Student: How does a minibinder grip a site made of strands and loops, where exposed backbone needs hydrogen bonds, hydrophobic patches need cover and aspartates need polar partners? Our target is the rod shape-determining protein MreC from Streptococcus.

Target: MSSGSNQALRENMLVTSGGFLVGRVSGVTRSSSHVDLLTCGKLFNLPIKVVDKKRSIYGNLKNFNTDSQLMIASEFNSSDPIEIGTKVYTSGLDGESVSGIVVGKVVTIKESPDKLKREIGIQLFADFSTIDYVDVLGEK

Starting binder: MSIVSLVLSLFRDLLEQGYKPEEFPAEIEGEPGTVIIFFNKDKPKPIIVDIFKSDGIWRIRIRR

Here is the predicted structure of the unmutated complex.
Amino acid sequence: MSSGSNQALRENMLVTSGGFLVGRVSGVTRSSSHVDLLTCGKLFNLPIKVVDKKRSIYGNLKNFNTDSQLMIASEFNSSDPIEIGTKVYTSGLDGESVSGIVVGKVVTIKESPDKLKREIGIQLFADFSTIDYVDVLGEK
Amino acid sequence: MSIVSLVLSLFRDLLEQGYKPEEFPAEIEGEPGTVIIFFNKDKPKPIIVDIFKSDGIWRIRIRR
């Protein structure tokens, strides 16, 4: 198959709708694949960055909390301040996922007194009730 | 091809409602691609999904 030799989906390709992250490709076999949506409750471990003005603070998406309706992120590499309303993007630090895809904004922050344990709640920007303009991103 | 399987998983609710997919080769926005048409004998309109690859990105579009 000459023109489509590199058409295969790969595990963990990011999926967007309307330019916002909705999930990633999972369960890739020769004959099947699916999308794990951010809201499915599975652990994602997706590298992200929180970006304001001049600074990026790096961490990882973990899982969606259905009670709060927020995507939880933690494992931040810095004690630099994180402010409510700050935008969150994919960081690409795993060398695999596409960098710079918009995830949402910070709406909650939980920190230990020494700031060694930081957790944020992210309000997702994607509209999960209407997914009809979808891209599967194959590039780093 | 895994892309058709992925698209079917995105629209799993349609399959559960009784829609049946049929796959057709097509040219979409100047690119070689696939159209999936979801038919349901109990519904007045099919649901049509265009699938094509452009600039290294798989693009999946529901026709309005």
């Amino acid at each position: 198959m000459s023109s489509g030799s590199n058409q295969a989906l790969r595990e963990n390709m990011l999926v967007t709708s309307g330019g916002f992250l909705v999930g990633r490709v999972s369960g890739v076999t020769r004959s099947s694949s699916h999308v794990d949506l951010l809201t499915c409750g599975k652990l994602f471990n997706l590298p992200i960055k929180v970006v304001d003005k001049k600074r990026s603070i790096y961490g990882n998406l973990k899982n969606f909390n259905t009670d709060s309706q927020l995507m939880i992120a933690s494992e931040f590499n810095s004690s630099d301040p994180i402010e409510i309303g700050t935008k969150v993007y994919t960081s690409g630090l795993d060398g695999e996922s596409v960098s710079g895809i918009v995830v949402g904004k910070v709406v909650t922050i939980k920190e230990s007194p020494d700031k060694l344990k930081r957790e944020i709640g992210i309000q997702l920007f994607a509209d999960f009730s209407t997914i009809d303009y979808v891209d599967v991103l194959g590039e780093k | 091809m895994s892309i058709v399987s992925l698209v079917l998983s995105l629209f799993r609710d349609l399959l559960e409602q009784g829609y049946k997919p049929e796959e057709f080769p097509a040219e979409i926005e100047g690119e070689p691609g696939t159209v999936i048409i979801f038919f349901n004998k109990d519904k007045p309109k099919p649901i049509i999904v265009d699938i094509f690859k452009s600039d290294g990105i798989w693009r999946i579009r529901i026709r309005r």

Tutor: It can lay a strand along the target's V134 to V136 and a helix against the target's L9, H34 and V35, as this one does. Every structure and effect here comes from comparing predicted complexes, and none is measured.

Student: The binder's first residue has no steady contact. Does M1→S improve binding over the start?

Tutor: Yes, predicted binding improves greatly, making this the running best. S1 only brushes the target's S2 and S31. Binder S2 gains a hydrogen bond to the target's S32 backbone, while binder G56 loses one to target G138. A small polar end may let the loop settle.

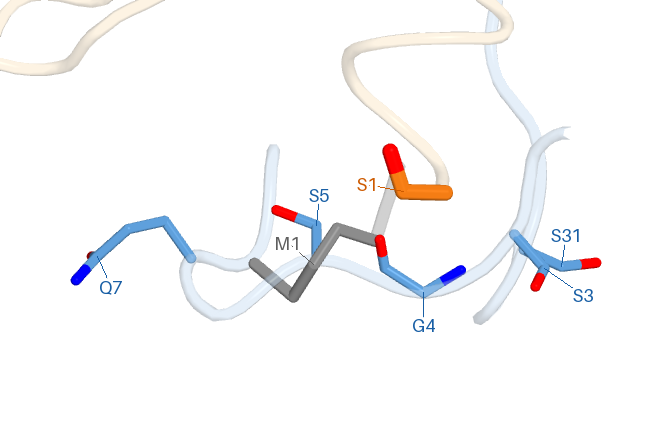
M1→S near target G4 and S31, with the old side chain gray, the new one orange and target residues blue. The close-ups each come from a single predicted structure, whose polar contacts are dashed; a bond that most other predictions lack is treated as absent in the text.

Student: Helix residue S9 rests on target H34 and hydrogen-bonds to the V35 backbone. How does S9→V fare against the running best?

Tutor: Far worse, with no reliable pose predicted. Valine lacks the hydroxyl, and its branching may crowd this spot.

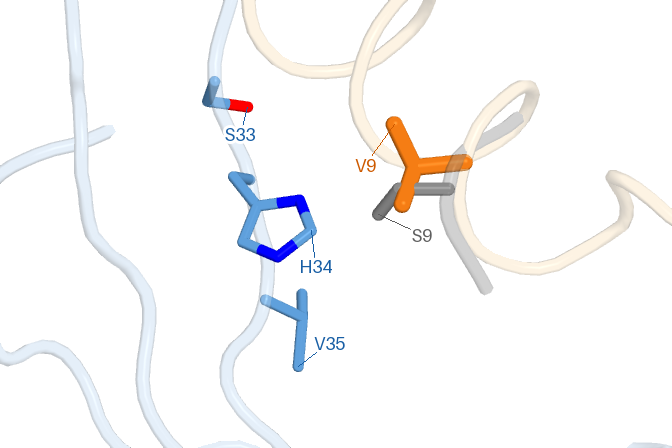
S9→V beside target S33, H34 and V35.

Student: On the binder's strand, I60 packs against target V134, while R61 touches Y133, bonds to the V134 backbone and pairs with D135. Is I60→A + R61→H worth pursuing?

Tutor: No, it is predicted to bind far worse. A60 keeps only its backbone bond, and H61 only the Y133 contact. Lost packing and lost charge could both matter.

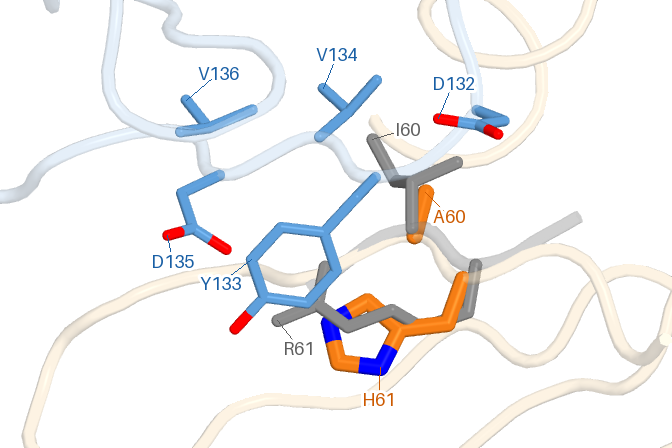
I60→A + R61→H opposite target Y133, V134 and D135.

Student: On that strand, I57 lies against target D135 and L137, and R59 grazes V134 and D135. Does I57→F + R59→H cost us anything?

Tutor: Yes, much predicted binding is lost. H59 hydrogen-bonds to target Y133 and D135, but F57 keeps only L137. Binder L6 and W58 also leave target H34 and L9 respectively, suggesting a disturbed fit.

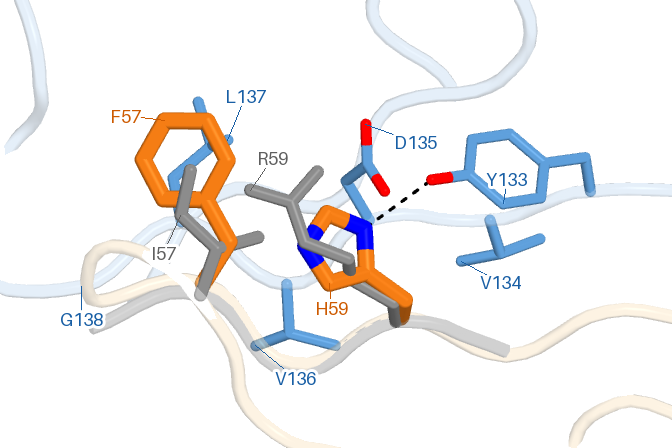
I57→F + R59→H near target Y133, D135 and L137.

Student: Binder S2 bonds to the target's S32 backbone and, through its own backbone, to S33. Does S2→A improve binding?

Tutor: No, predicted binding is on a par, so serine stays. Alanine rests on S32 and keeps the S33 bond, so the hydroxyl seems dispensable.

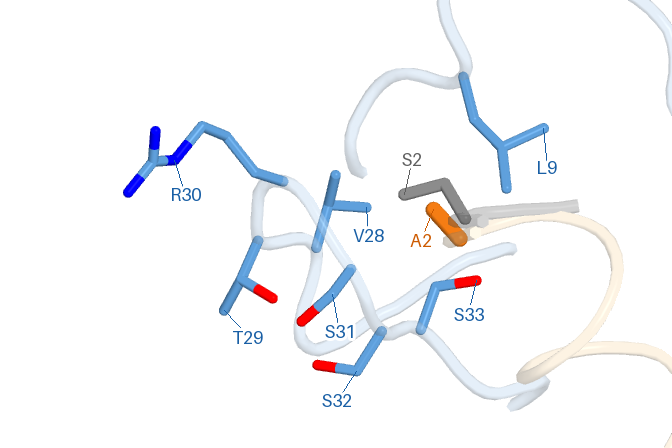
S2→A beside target S31, S32 and S33.

Student: Helix residue L10 touches target V35. How does L10→M fare?

Tutor: Worse, by prediction. Methionine also reaches target V134, but binder S2 and L6 lose backbone bonds to the target's S32 and S33, and W58 leaves target L9. The longer side chain may shift the helix.

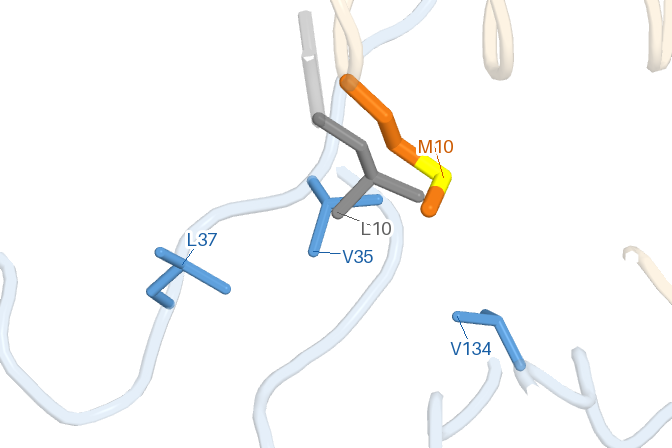
L10→M near target V35 and V134.

Student: K53, on another binder strand, hydrogen-bonds to target Q7. Is K53→R worth pursuing?

Tutor: Not for binding, which is predicted to be about unchanged. Arginine leans on target A8 instead, and W58 loses target L9. Either long, positive side chain seems acceptable, and lysine stays.

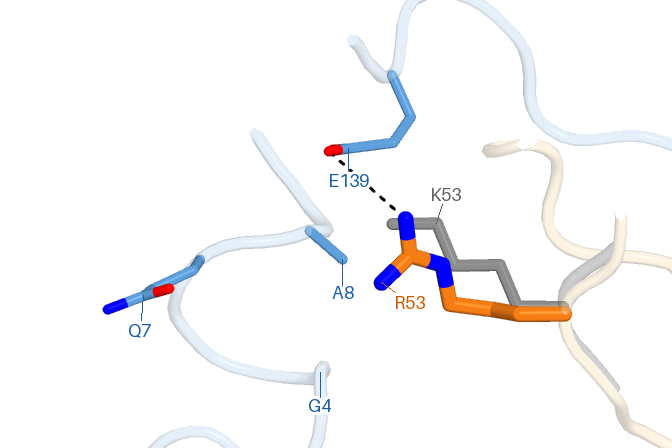
K53→R near target Q7 and A8.

Student: F11, just past the helix, only skims target I131. Does F11→L cost anything?

Tutor: Yes, predicted binding falls sharply. Leucine makes no steady contact, and the binder sits differently. So faint a contact hardly explains this; perhaps the ring supports the binder's own shape.

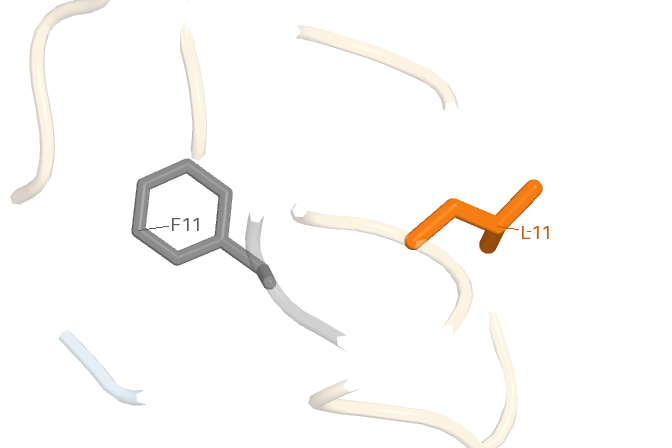
F11→L, with the old binder overlaid on the new pose and no target residue close enough to draw.

Student: Binder S2 holds the target's S32 and S33, while W58 covers target L9 and V136 and pairs with the V136 backbone. Does S2→W + W58→V improve binding?

Tutor: No, predicted binding declines steeply and the pose changes. W2 just grazes target A8, and V58 pairs with G138 instead. Added bulk in the loop or lost bulk on the strand could be responsible.

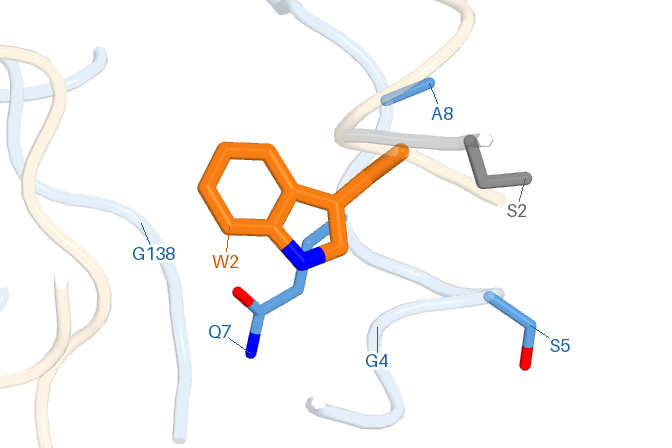
S2→W near target Q7 and A8, with the old binder overlaid on the new pose.

Student: Binder S1 lightly touches the target's S2 and S31, as R59 does V134 and D135. How does S1→Y + R59→N fare?

Tutor: Far worse, and the prediction finds no dependable pose. Tyrosine may crowd the tip, and asparagine removes a positive charge near D135, but their effects can't be separated.

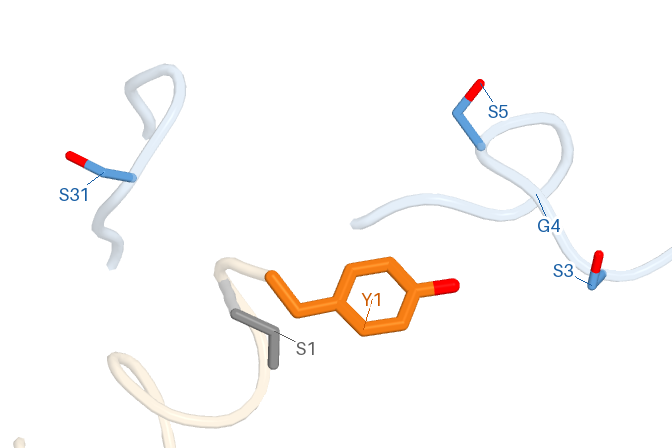
S1→Y near target G4 and S31.

Student: In the helix, L8 has no steady contact and L10 touches target V35. Is L8→F + L10→K worth pursuing?

Tutor: No, it is expected to bind far worse. In an altered pose, F8 lies along target S33 to V35 and K10 along T29 to S32. Burying a charge against V35 would be costly, which might explain the move.

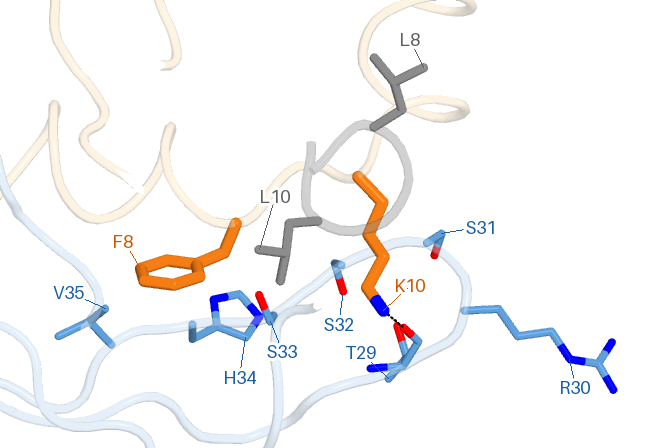
L8→F + L10→K near target T29 to V35, with the old binder overlaid on the new pose.

Student: Binder I51 has no steady contact, while I62 touches target D132 and pairs with its backbone. Does I51→A + I62→K cost anything?

Tutor: No, it gains predicted binding and becomes the running best. K62 keeps those contacts and adds a salt bridge to D132, which binder R64 gives up. Binder S2 gains a backbone bond to target S31, and L6 leaves H34. The charge pairing is a plausible cause, though A51, still making no contact, may contribute.

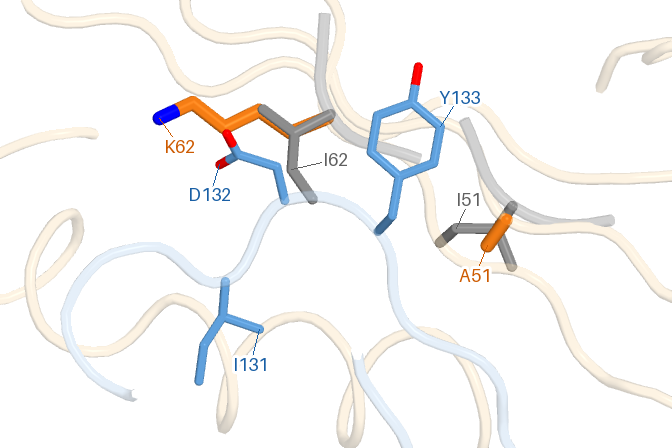
I51→A + I62→K, with target I131, D132 and Y133.

Student: Binder F11 still just brushes target I131. Does F11→Y improve binding?

Tutor: Yes, predicted binding improves, and this is carried forward. Tyrosine hydrogen-bonds to the I131 backbone, probably through its added hydroxyl, and retains the ring that leucine lacked.

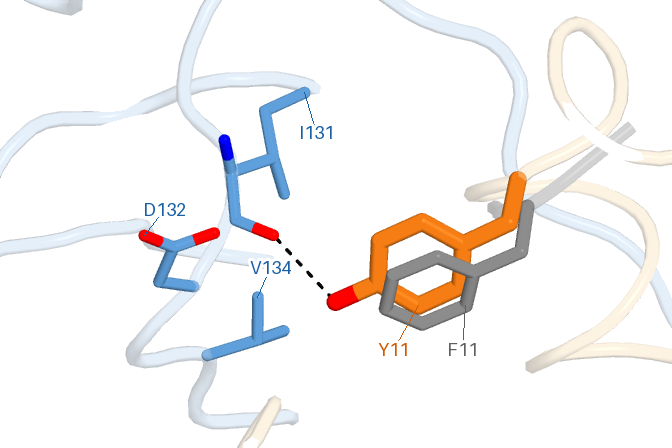
F11→Y near target I131 and V134.

Student: Binder S2 now bonds to target S33 through its backbone. How does S2→A fare in this setting?

Tutor: About equally in the prediction, so serine remains. Alanine keeps that bond, touches target S32 and pairs with the S31 backbone. Again, the backbone appears to do the work.

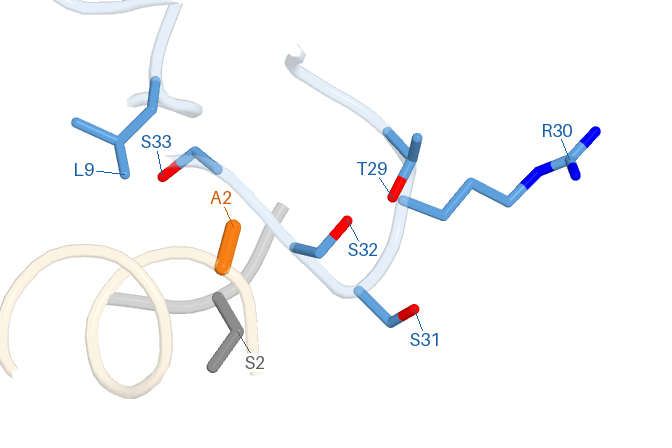
S2→A among target S31, S32 and S33.

Student: Helix residue L6 nestles among target L9, V25, V35 and V136 and bonds to the S33 backbone, while K62 pairs with D132. Is L6→Q + K62→Y worth pursuing?

Tutor: No, predicted binding is far worse, without a trustworthy pose. A polar amide probably suits that hydrophobic cluster poorly, and tyrosine can't form a salt bridge. Either could be decisive.

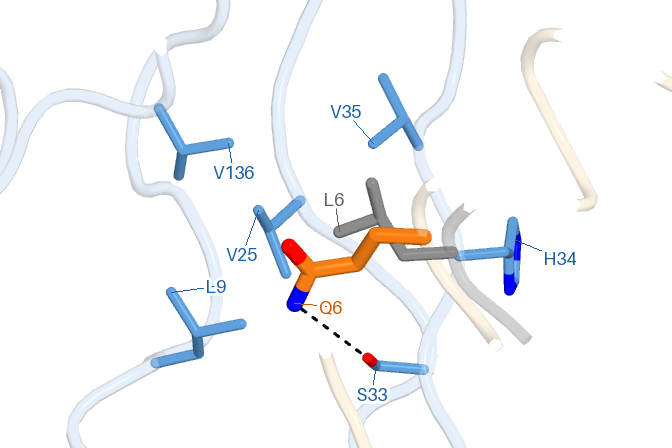
L6→Q among target L9, V25, V35 and V136.

Student: Binder S1 now bonds to the backbones of target L9, T29 and R30, and K62 bridges to D132. Does S1→M + K62→I cost anything?

Tutor: Yes, a great deal of predicted binding. M1 trades those bonds for contact with target G4. I62 loses the salt bridge, though R64 regains its own. This fits the earlier gains without isolating either mutation.

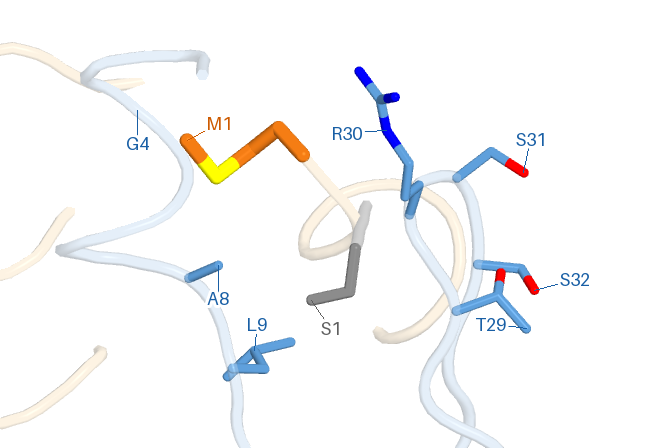
S1→M near target G4, L9, T29 and R30.

Student: Which design is best overall, and what does this target want?

Tutor: The best carries M1→S + F11→Y + I51→A + I62→K. It has a confidently modelled interface and is predicted to bind far better than the start.

Its sequence: SSIVSLVLSLYRDLLEQGYKPEEFPAEIEGEPGTVIIFFNKDKPKPIIVDAFKSDGIWRIRKRR

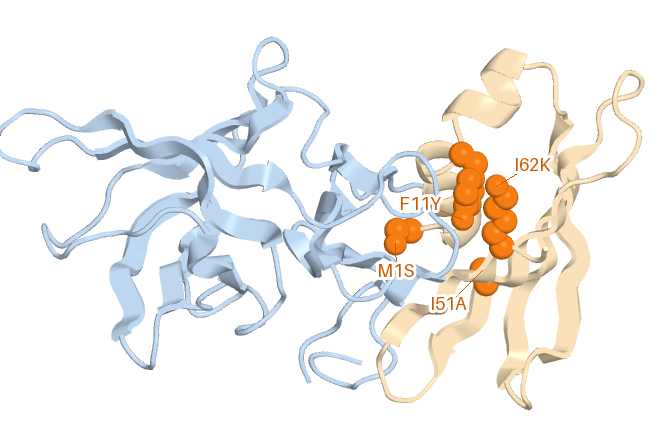
The final complex, with the target pale blue, the binder pale orange and the changed side chains as orange spheres.

Tutor: The predictions favor a binder strand paired with the target's D132 to V136, with hydrophobic I57, W58 and I60 for packing and positive R61 and K62 facing target D135 and D132. Most of that evidence comes from paired mutations. On the helix, they favor leucines at 6 and 10 against the hydrophobic patch around target V35, and serine at 9 to bond with its backbone. They favor serine at binder position 1, serine or alanine at 2, and tyrosine at 11, reaching the target's I131 backbone. They argue against bulk at the binder's tip, polar replacements for those leucines, losing the ring at 11, and stripping the strand of its packing or positive charge.